How does a helix grip a surface that is oily in one place and charged in the next? The target, a bacterial YlxP-like protein, presents largely hydrophobic strands beside helices rich in lysine and arginine. A binder has to cover the first without leaving the second short of polar partners.

Target sequence: MVVALLTVEILVPGSASLKEKRGVVKRIKDRSRNKFNISVAEVDFQDKWQRAKLAFALVGSDHKNAETTMQKLFQMLDSDYGFEIVNFNFEFL

Starting minibinder, 67 residues: MSIEEAYEEAAEAYNKVAEAEMKIKEEGESEELKFEYMLAIAEYLQKLGVYQDLIDEEEEEEEEENQ

In silico complex, binder last:
């Protein structure tokens, strides 16, 4: 059994309100859960207009599949031009 | 599920993360304890995500009623 964790810090440069930032975050969470079998939540910077930290987790039986899933998830996030990734970390056990 | 119930479940899951972290601090890091810690984090994220979804839904409903 494998647990994988991806944490991502993003900037939303065009956001002019907390509501706008949370809309971007909601889209990220919805899209991520629709495409991948993962859990996700916003874990820091909840009160910042242009900043958020998201954490994604999965529990699986295959290390290669978990690694592939998290890499595909990261690629999907990194290709979205609605926000910028400024920091990230992968952890697998 | 109600917002209060979702909050309580997330809080309980967070306490398990804190307990797992304290075990590592007291006993030293091992593969078993680190695995327990990361599994607790995964469960916490699932519960926290449900809570945040319900909060977001309530805010959207209030905005629709006030327009």

Every structure and binding outcome here comes from computation, with nothing measured. The binder meets the site with its second helix and serves as the first lead. Target residues are always introduced as such; all others are the binder's.

## Design 1

E59 grazes target R22, while E64 has no lasting contact. Does E59L/E64A make a better or a worse binder?

A better one, by prediction, and it becomes the current lead. L59 rests against target R22, probably along its hydrocarbon stem, and E63 gains a salt bridge to that arginine. Either mutation could contribute.

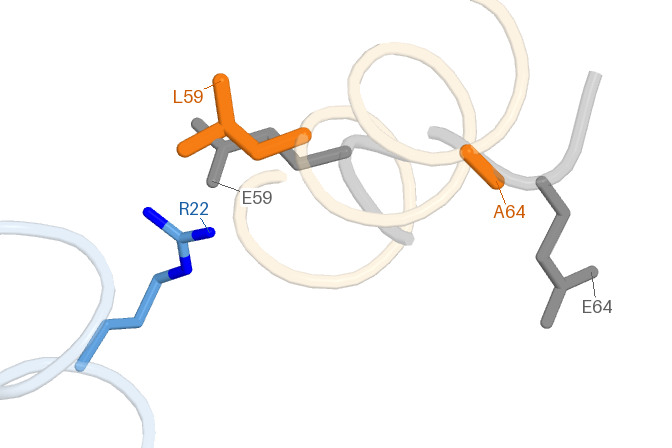
E59L/E64A with target R22; close-ups show old side chains in gray, new ones in orange and target residues in blue. The close-ups each come from a single predicted structure, whose polar contacts are dashed; the discussion ignores those that don't recur across predictions.

## Design 2

F35 covers target M1, V2 and V3, L48 meets target A41, and E60 skims target K26. What happens to binding with F35I/L48Y/E60Q?

It is predicted to weaken. Y48 and Q60 keep the old contacts, but I35 only brushes target M1 and L93, so poorer hydrophobic coverage may contribute.

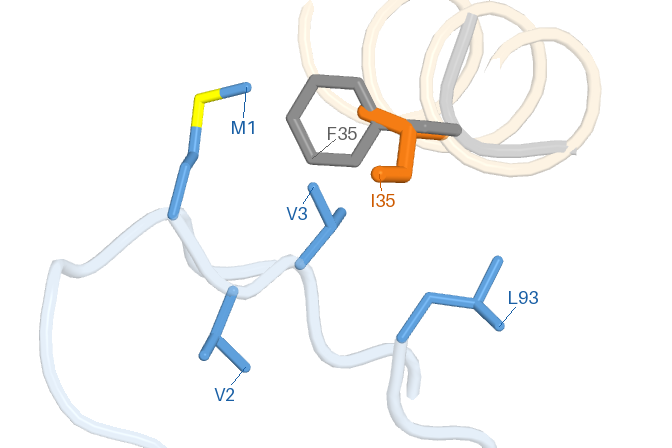
F35I with target M1, V2, V3 and L93.

## Design 3

Q46 touches target S39, and Q52 hydrogen-bonds to target K29 and the backbone of target E42. Does Q46M/Q52Y affect binding?

It seems to: predicted binding weakens greatly, and no reliable bound arrangement emerges. Losing the glutamine amide at 52, which both donates and accepts hydrogen bonds, is a plausible cause.

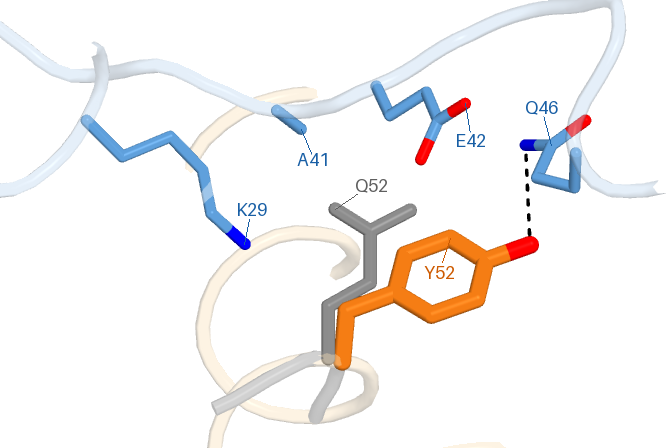
Q52Y with target K29, A41, E42 and Q46.

## Design 4

M38 lies against target V3, E91 and L93. A42 skims target V3, S39, A57 and V59, as E60 does target K26. What is M38K/A42Y/E60Q likely to do to binding?

Diminish it, the model suggests. K38 forms a salt bridge with target E91, and Y42 spreads over target S39, A57, L58 and V59. The cost of placing lysine's charge among hydrophobic neighbors may outweigh these gains.

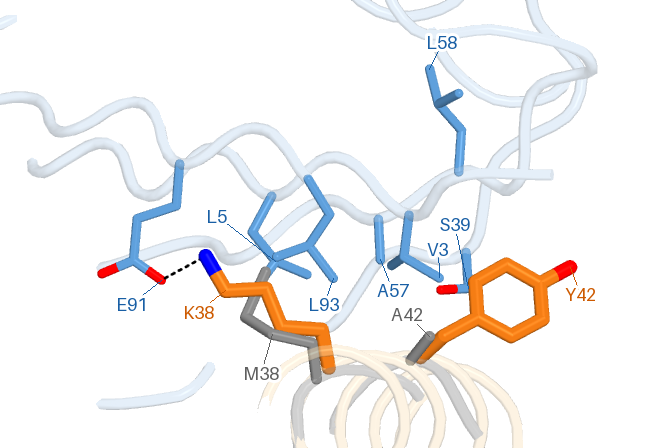
M38K/A42Y with target V3, L5, S39, A57, L58, E91 and L93.

## Design 5

L45 contacts target A55 and Q46 target S39; K16, in the first helix, has no steady partner on the target. Tighter or looser binding after K16N/L45I/Q46H?

Tighter, as modelled, making this the current lead. I45 reaches target S39, V40, A55 and A57, H46 hydrogen-bonds to target S39, and M38 picks up target L5. Isoleucine, branched near its backbone, may fit these strands better, though its share is not isolated.

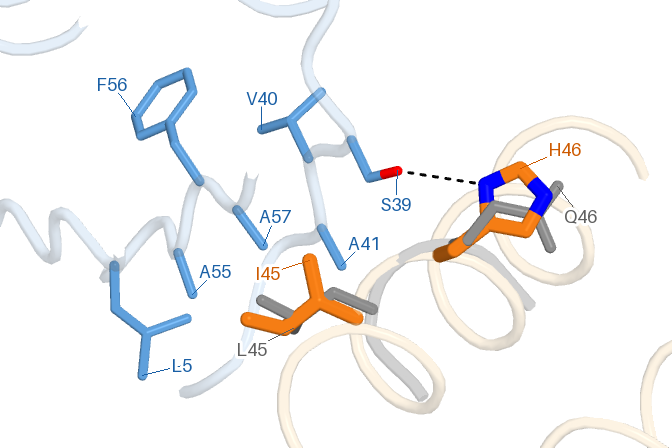
L45I/Q46H with target L5, S39, V40, A55 and A57.

## Design 6

M38 spans target V3, L5, E91 and L93, and H46 hydrogen-bonds to target S39. Is the binder better or worse with M38Y/H46T?

Neither; its predicted binding stays comparable, and the lead stands. Y38 keeps those neighbors and hydrogen-bonds to target E91, while T46 preserves the bond to target S39. Both apparently do their predecessors' jobs.

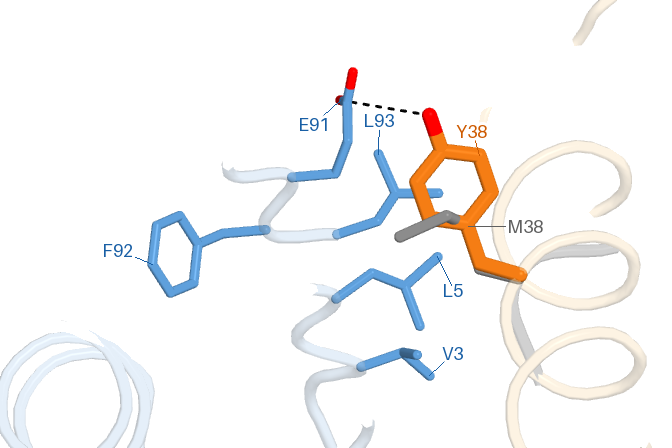
M38Y with target V3, L5, E91, F92 and L93.

## Design 7

K34 touches target L93, F35 covers target M1, V2, V3 and L93, and L59 meets target R22. What happens if we go with K34R/F35N/L59F?

Computed binding gets weaker. R34 pairs with target E91 and F59 stays on target R22, but N35 retains only target L93. A small polar amide probably suits this oily patch poorly.

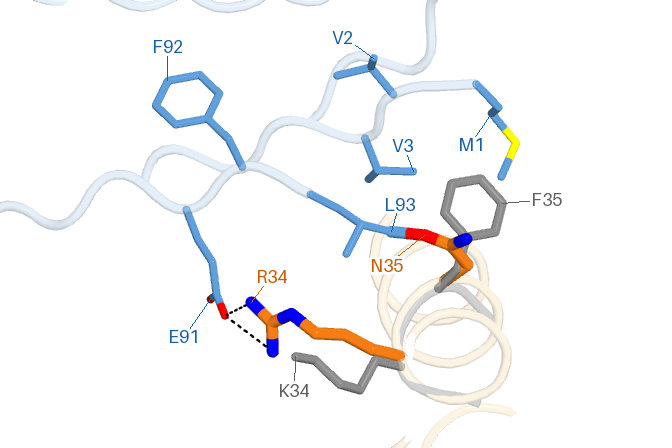
K34R/F35N with target M1, V2, V3, E91, F92 and L93.

## Design 8

I45 sits on target S39, V40, A55 and A57, L48 touches target A41, and D53 pairs with target R33. Does I45N/L48R/D53L change how the binder binds?

Apparently so: modelled binding falls sharply, with no dependable placement on the target. The mutations make two hydrophobic contact residues polar and remove a salt bridge; any of these could be costly.

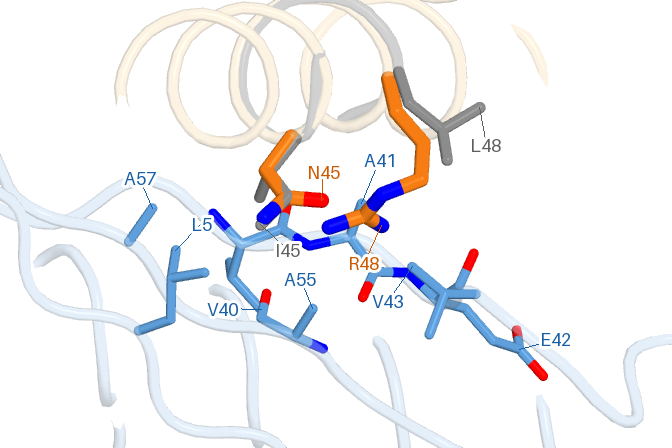
I45N/L48R laid onto the lead's pose, with target L5, V40, A41, E42, V43, A55 and A57.

## Design 9

F35 covers target M1, V2, V3 and L93, Q52 bonds to target K29 and E42, and E63 pairs with target K19 and R22. What is the likely effect of F35W/Q52E/E63Q?

Binding is expected to diminish. W35 keeps most contacts and E52 forms a salt bridge with target K29, but Q63 merely grazes target K19. The lost salt bridges at 63 may matter more than the new one.

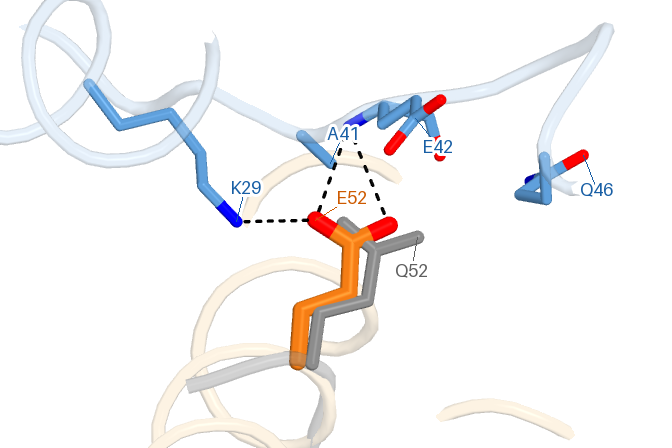
Q52E with target K29, A41, E42 and Q46.

## Design 10

K34 leans on target L93 and D56 on target R22, while G49 just reaches target V40 and A41. Tighter or looser after K34A/G49S/D56L?

Looser, by prediction. S49 hydrogen-bonds to target R33 and the backbone of target V40, A34 nearly leaves target L93, and L56 shifts to target K26. Crowding at 49 or the lost charges could be responsible.

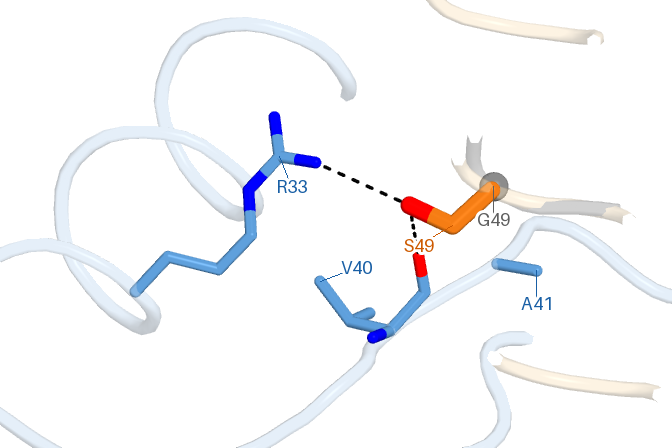
G49S with target R33, V40 and A41.

## Design 11

A42 lightly touches target V3, A57 and V59, and H46 bonds to target S39. Does A42W/H46T give a better or a worse binder?

Neither, as computed, so the lead is unchanged. W42 lies across target A57, L58 and V59, but M38 loses target L5 and L39 loses target V59. The added bulk seems to trade one contact for another.

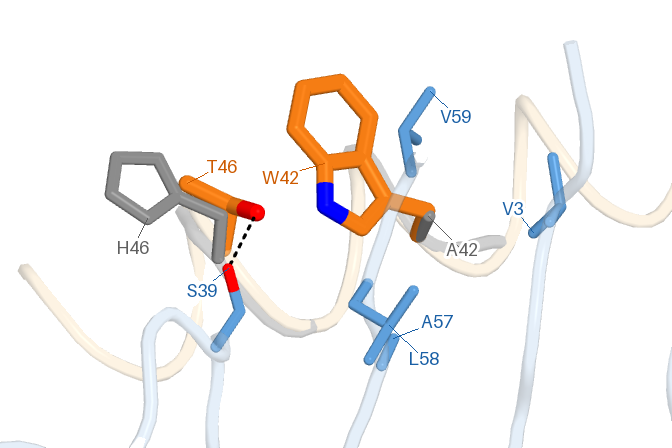
A42W/H46T with target V3, S39, A57, L58 and V59.

## Design 12

E31 and Y37 lack steady target contacts, while F35 covers target M1, V2, V3 and L93. What happens to binding with E31Y/F35L/Y37L?

It is predicted to improve, and this becomes the current lead. Y31 settles on target L93, L35 keeps target M1 and L93, L39 gains target M1, and K34 pairs with target E91. Sharing this patch among more residues may compensate for the smaller side chain at 35.

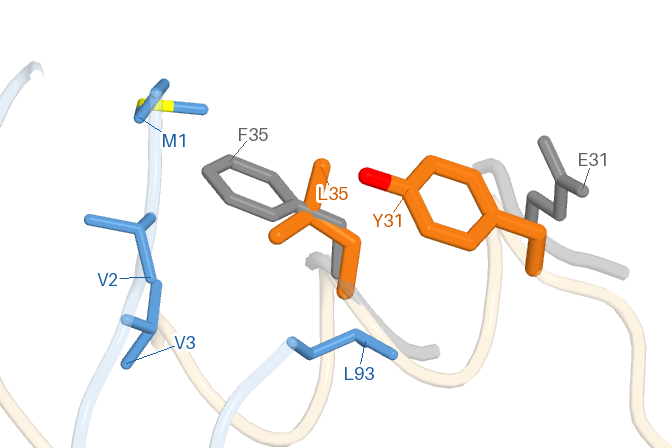
E31Y/F35L with target M1, V2, V3 and L93.

## Design 13

A42 skims target V3, A57 and V59, G49 target V40 and A41, and E60 target K26. Does A42L/G49N/E60D affect binding?

It seems to: modelled binding weakens greatly. All three gain contacts, with N49 meeting target V40 and hydrogen-bonding to target R33, yet M38 loses target L5 and F92, and L39 loses target V59. Since 42 has accommodated tryptophan, the likelier trouble is a side chain at 49 displacing the helix.

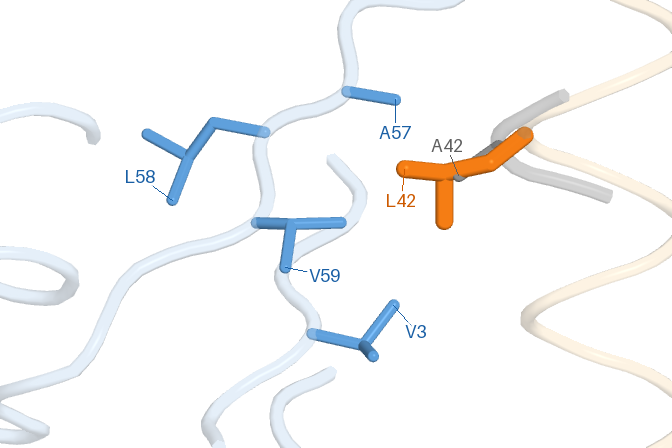
A42L with target V3, A57, L58 and V59.

## Design 14

Y31 touches target L93, I45 sits on target S39, V40, A55 and A57, and Q52 bonds to target K29 and E42. What is Y31L/I45K/Q52Y likely to do?

Diminish predicted binding severely, leaving no trustworthy complex. Burying a charge at 45 and removing the amide at 52 are both plausible causes.

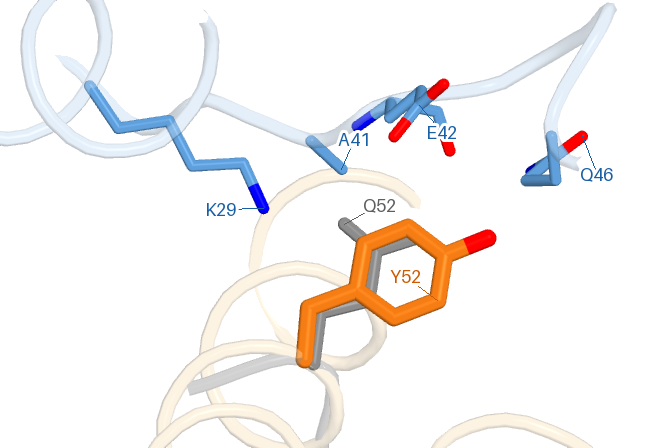
Q52Y laid onto the lead's pose, with target K29, A41, E42 and Q46.

## Design 15

L35 contacts target M1 and L93, and E60 grazes target K26. Tighter or looser binding after L35M/E60D?

Neither, really, in the model, and the lead stays. M35 keeps the same hydrophobic partners. D60 forms salt bridges with target R22 and K26, perhaps worth little because water competes for these charges.

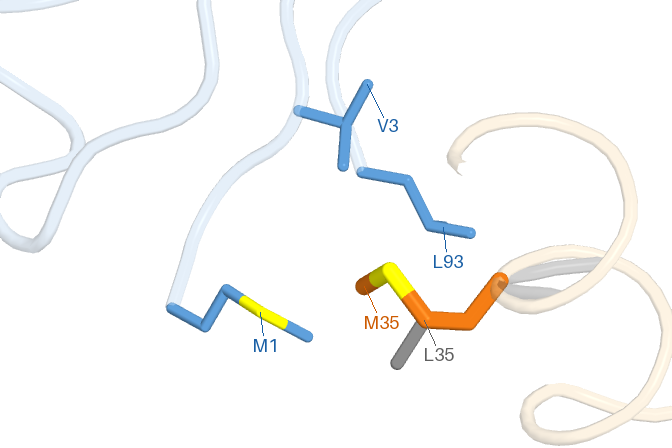
L35M with target M1, V3 and L93.

## Design 16

I3 and K23 in the first helix and S30 in the loop make no lasting target contact. Is the binder better or worse after I3V/K23R/S30T?

Neither; predicted binding is comparable, and the mutations are dropped. These conservative replacements also stay off the interface, which probably explains it.

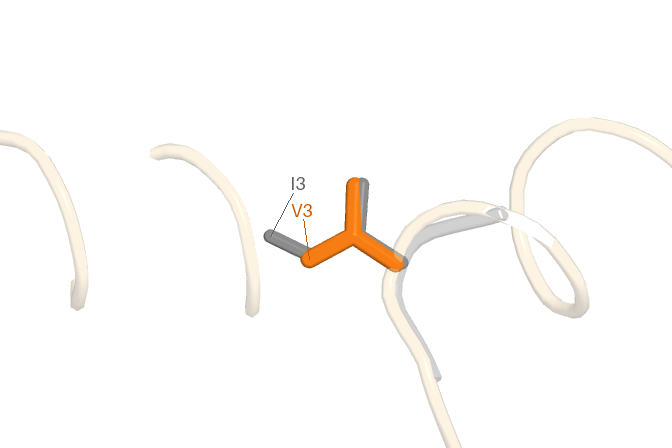
I3V, with no target residue near enough to draw.

## Design 17

Neither N15, in the first helix, nor E61, in the second, steadily touches the target. What happens with N15A/E61A?

Computed binding is roughly unchanged, so the lead remains. The alanines gain no contacts, suggesting that these side chains matter little to the interface.

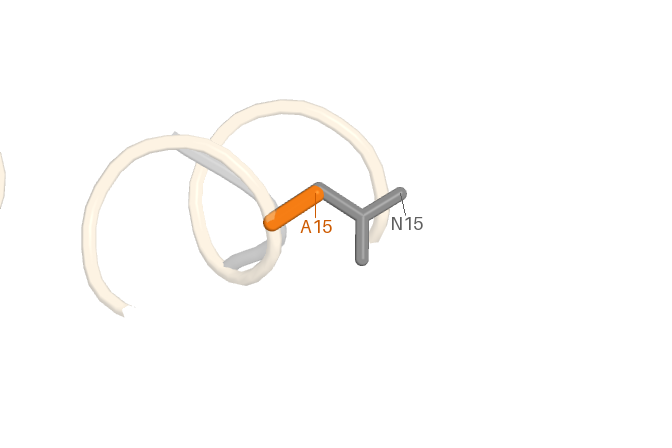
N15A, with no target residue near enough to draw.

## Design 18

M38 spans target V3, L5, E91, F92 and L93, Q52 bonds to target K29 and E42, and L59 meets target R22. Does M38V/Q52H/L59W affect binding?

It appears to: predicted binding is far weaker. V38 no longer reaches target E91 or F92, and H52 loses the hydrogen bonds. W59 stays on target R22, but E63 loses its salt bridge there. These losses probably add up.

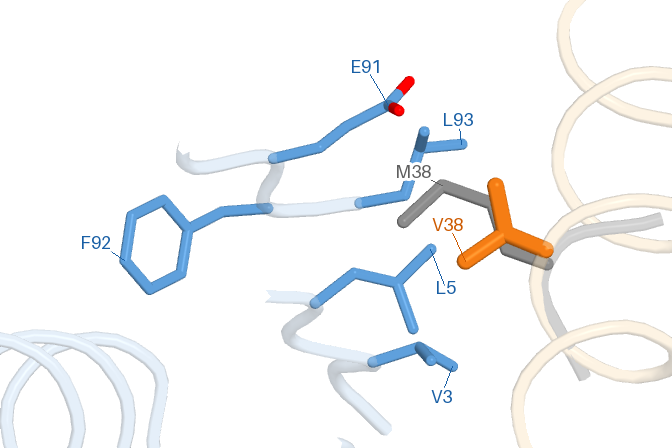
M38V with target V3, L5, E91, F92 and L93.

## What the predictions favor

Design 12 is the best overall and is predicted to bind far better than the starting binder. It carries E59L/E64A, K16N/L45I/Q46H and E31Y/F35L/Y37L.

Final sequence: MSIEEAYEEAAEAYNNVAEAEMKIKEEGESYELKLELMLAIAEYIHKLGVYQDLIDEELEEEEAENQ

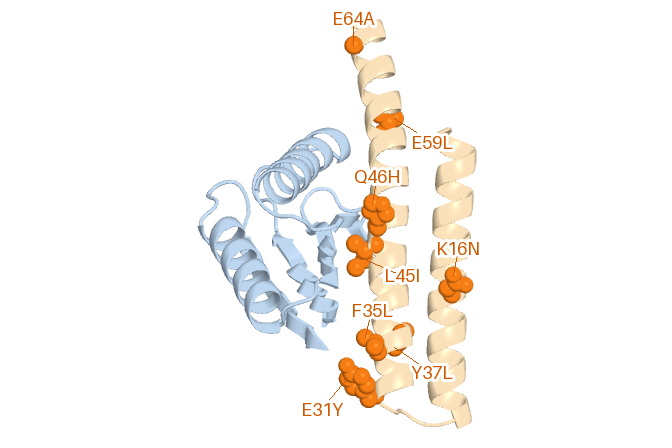
The final complex, with the target pale blue, the binder pale orange and side chains that differ from the start as orange spheres.

Because the mutations come in groups, each position's preference is an inference. The predictions favor a hydrophobic stripe along the second helix. Y31, L35, M38, L39 and I41 cover the patch around target M1, V3, L5 and L93, while I45 and L48 continue over target V40, A41, A55 and A57. Position 38 seems to need a long, uncharged side chain such as methionine or tyrosine, and 35 accepts leucine or methionine.

Polar partners complete the favored interface: histidine or threonine at 46 for target S39, glutamine at 52 for target K29 and the backbone of target E42, K34 for target E91, D53 for target R33, and E63 for target R22, with nonpolar L59 alongside.

The predictions disfavor designs with charged or small polar residues at 35, 38 or 45, a replacement for Q52, or a side chain in place of G49. Extra hydrogen bonds and salt bridges are not expected to help when they come at the expense of the hydrophobic fit.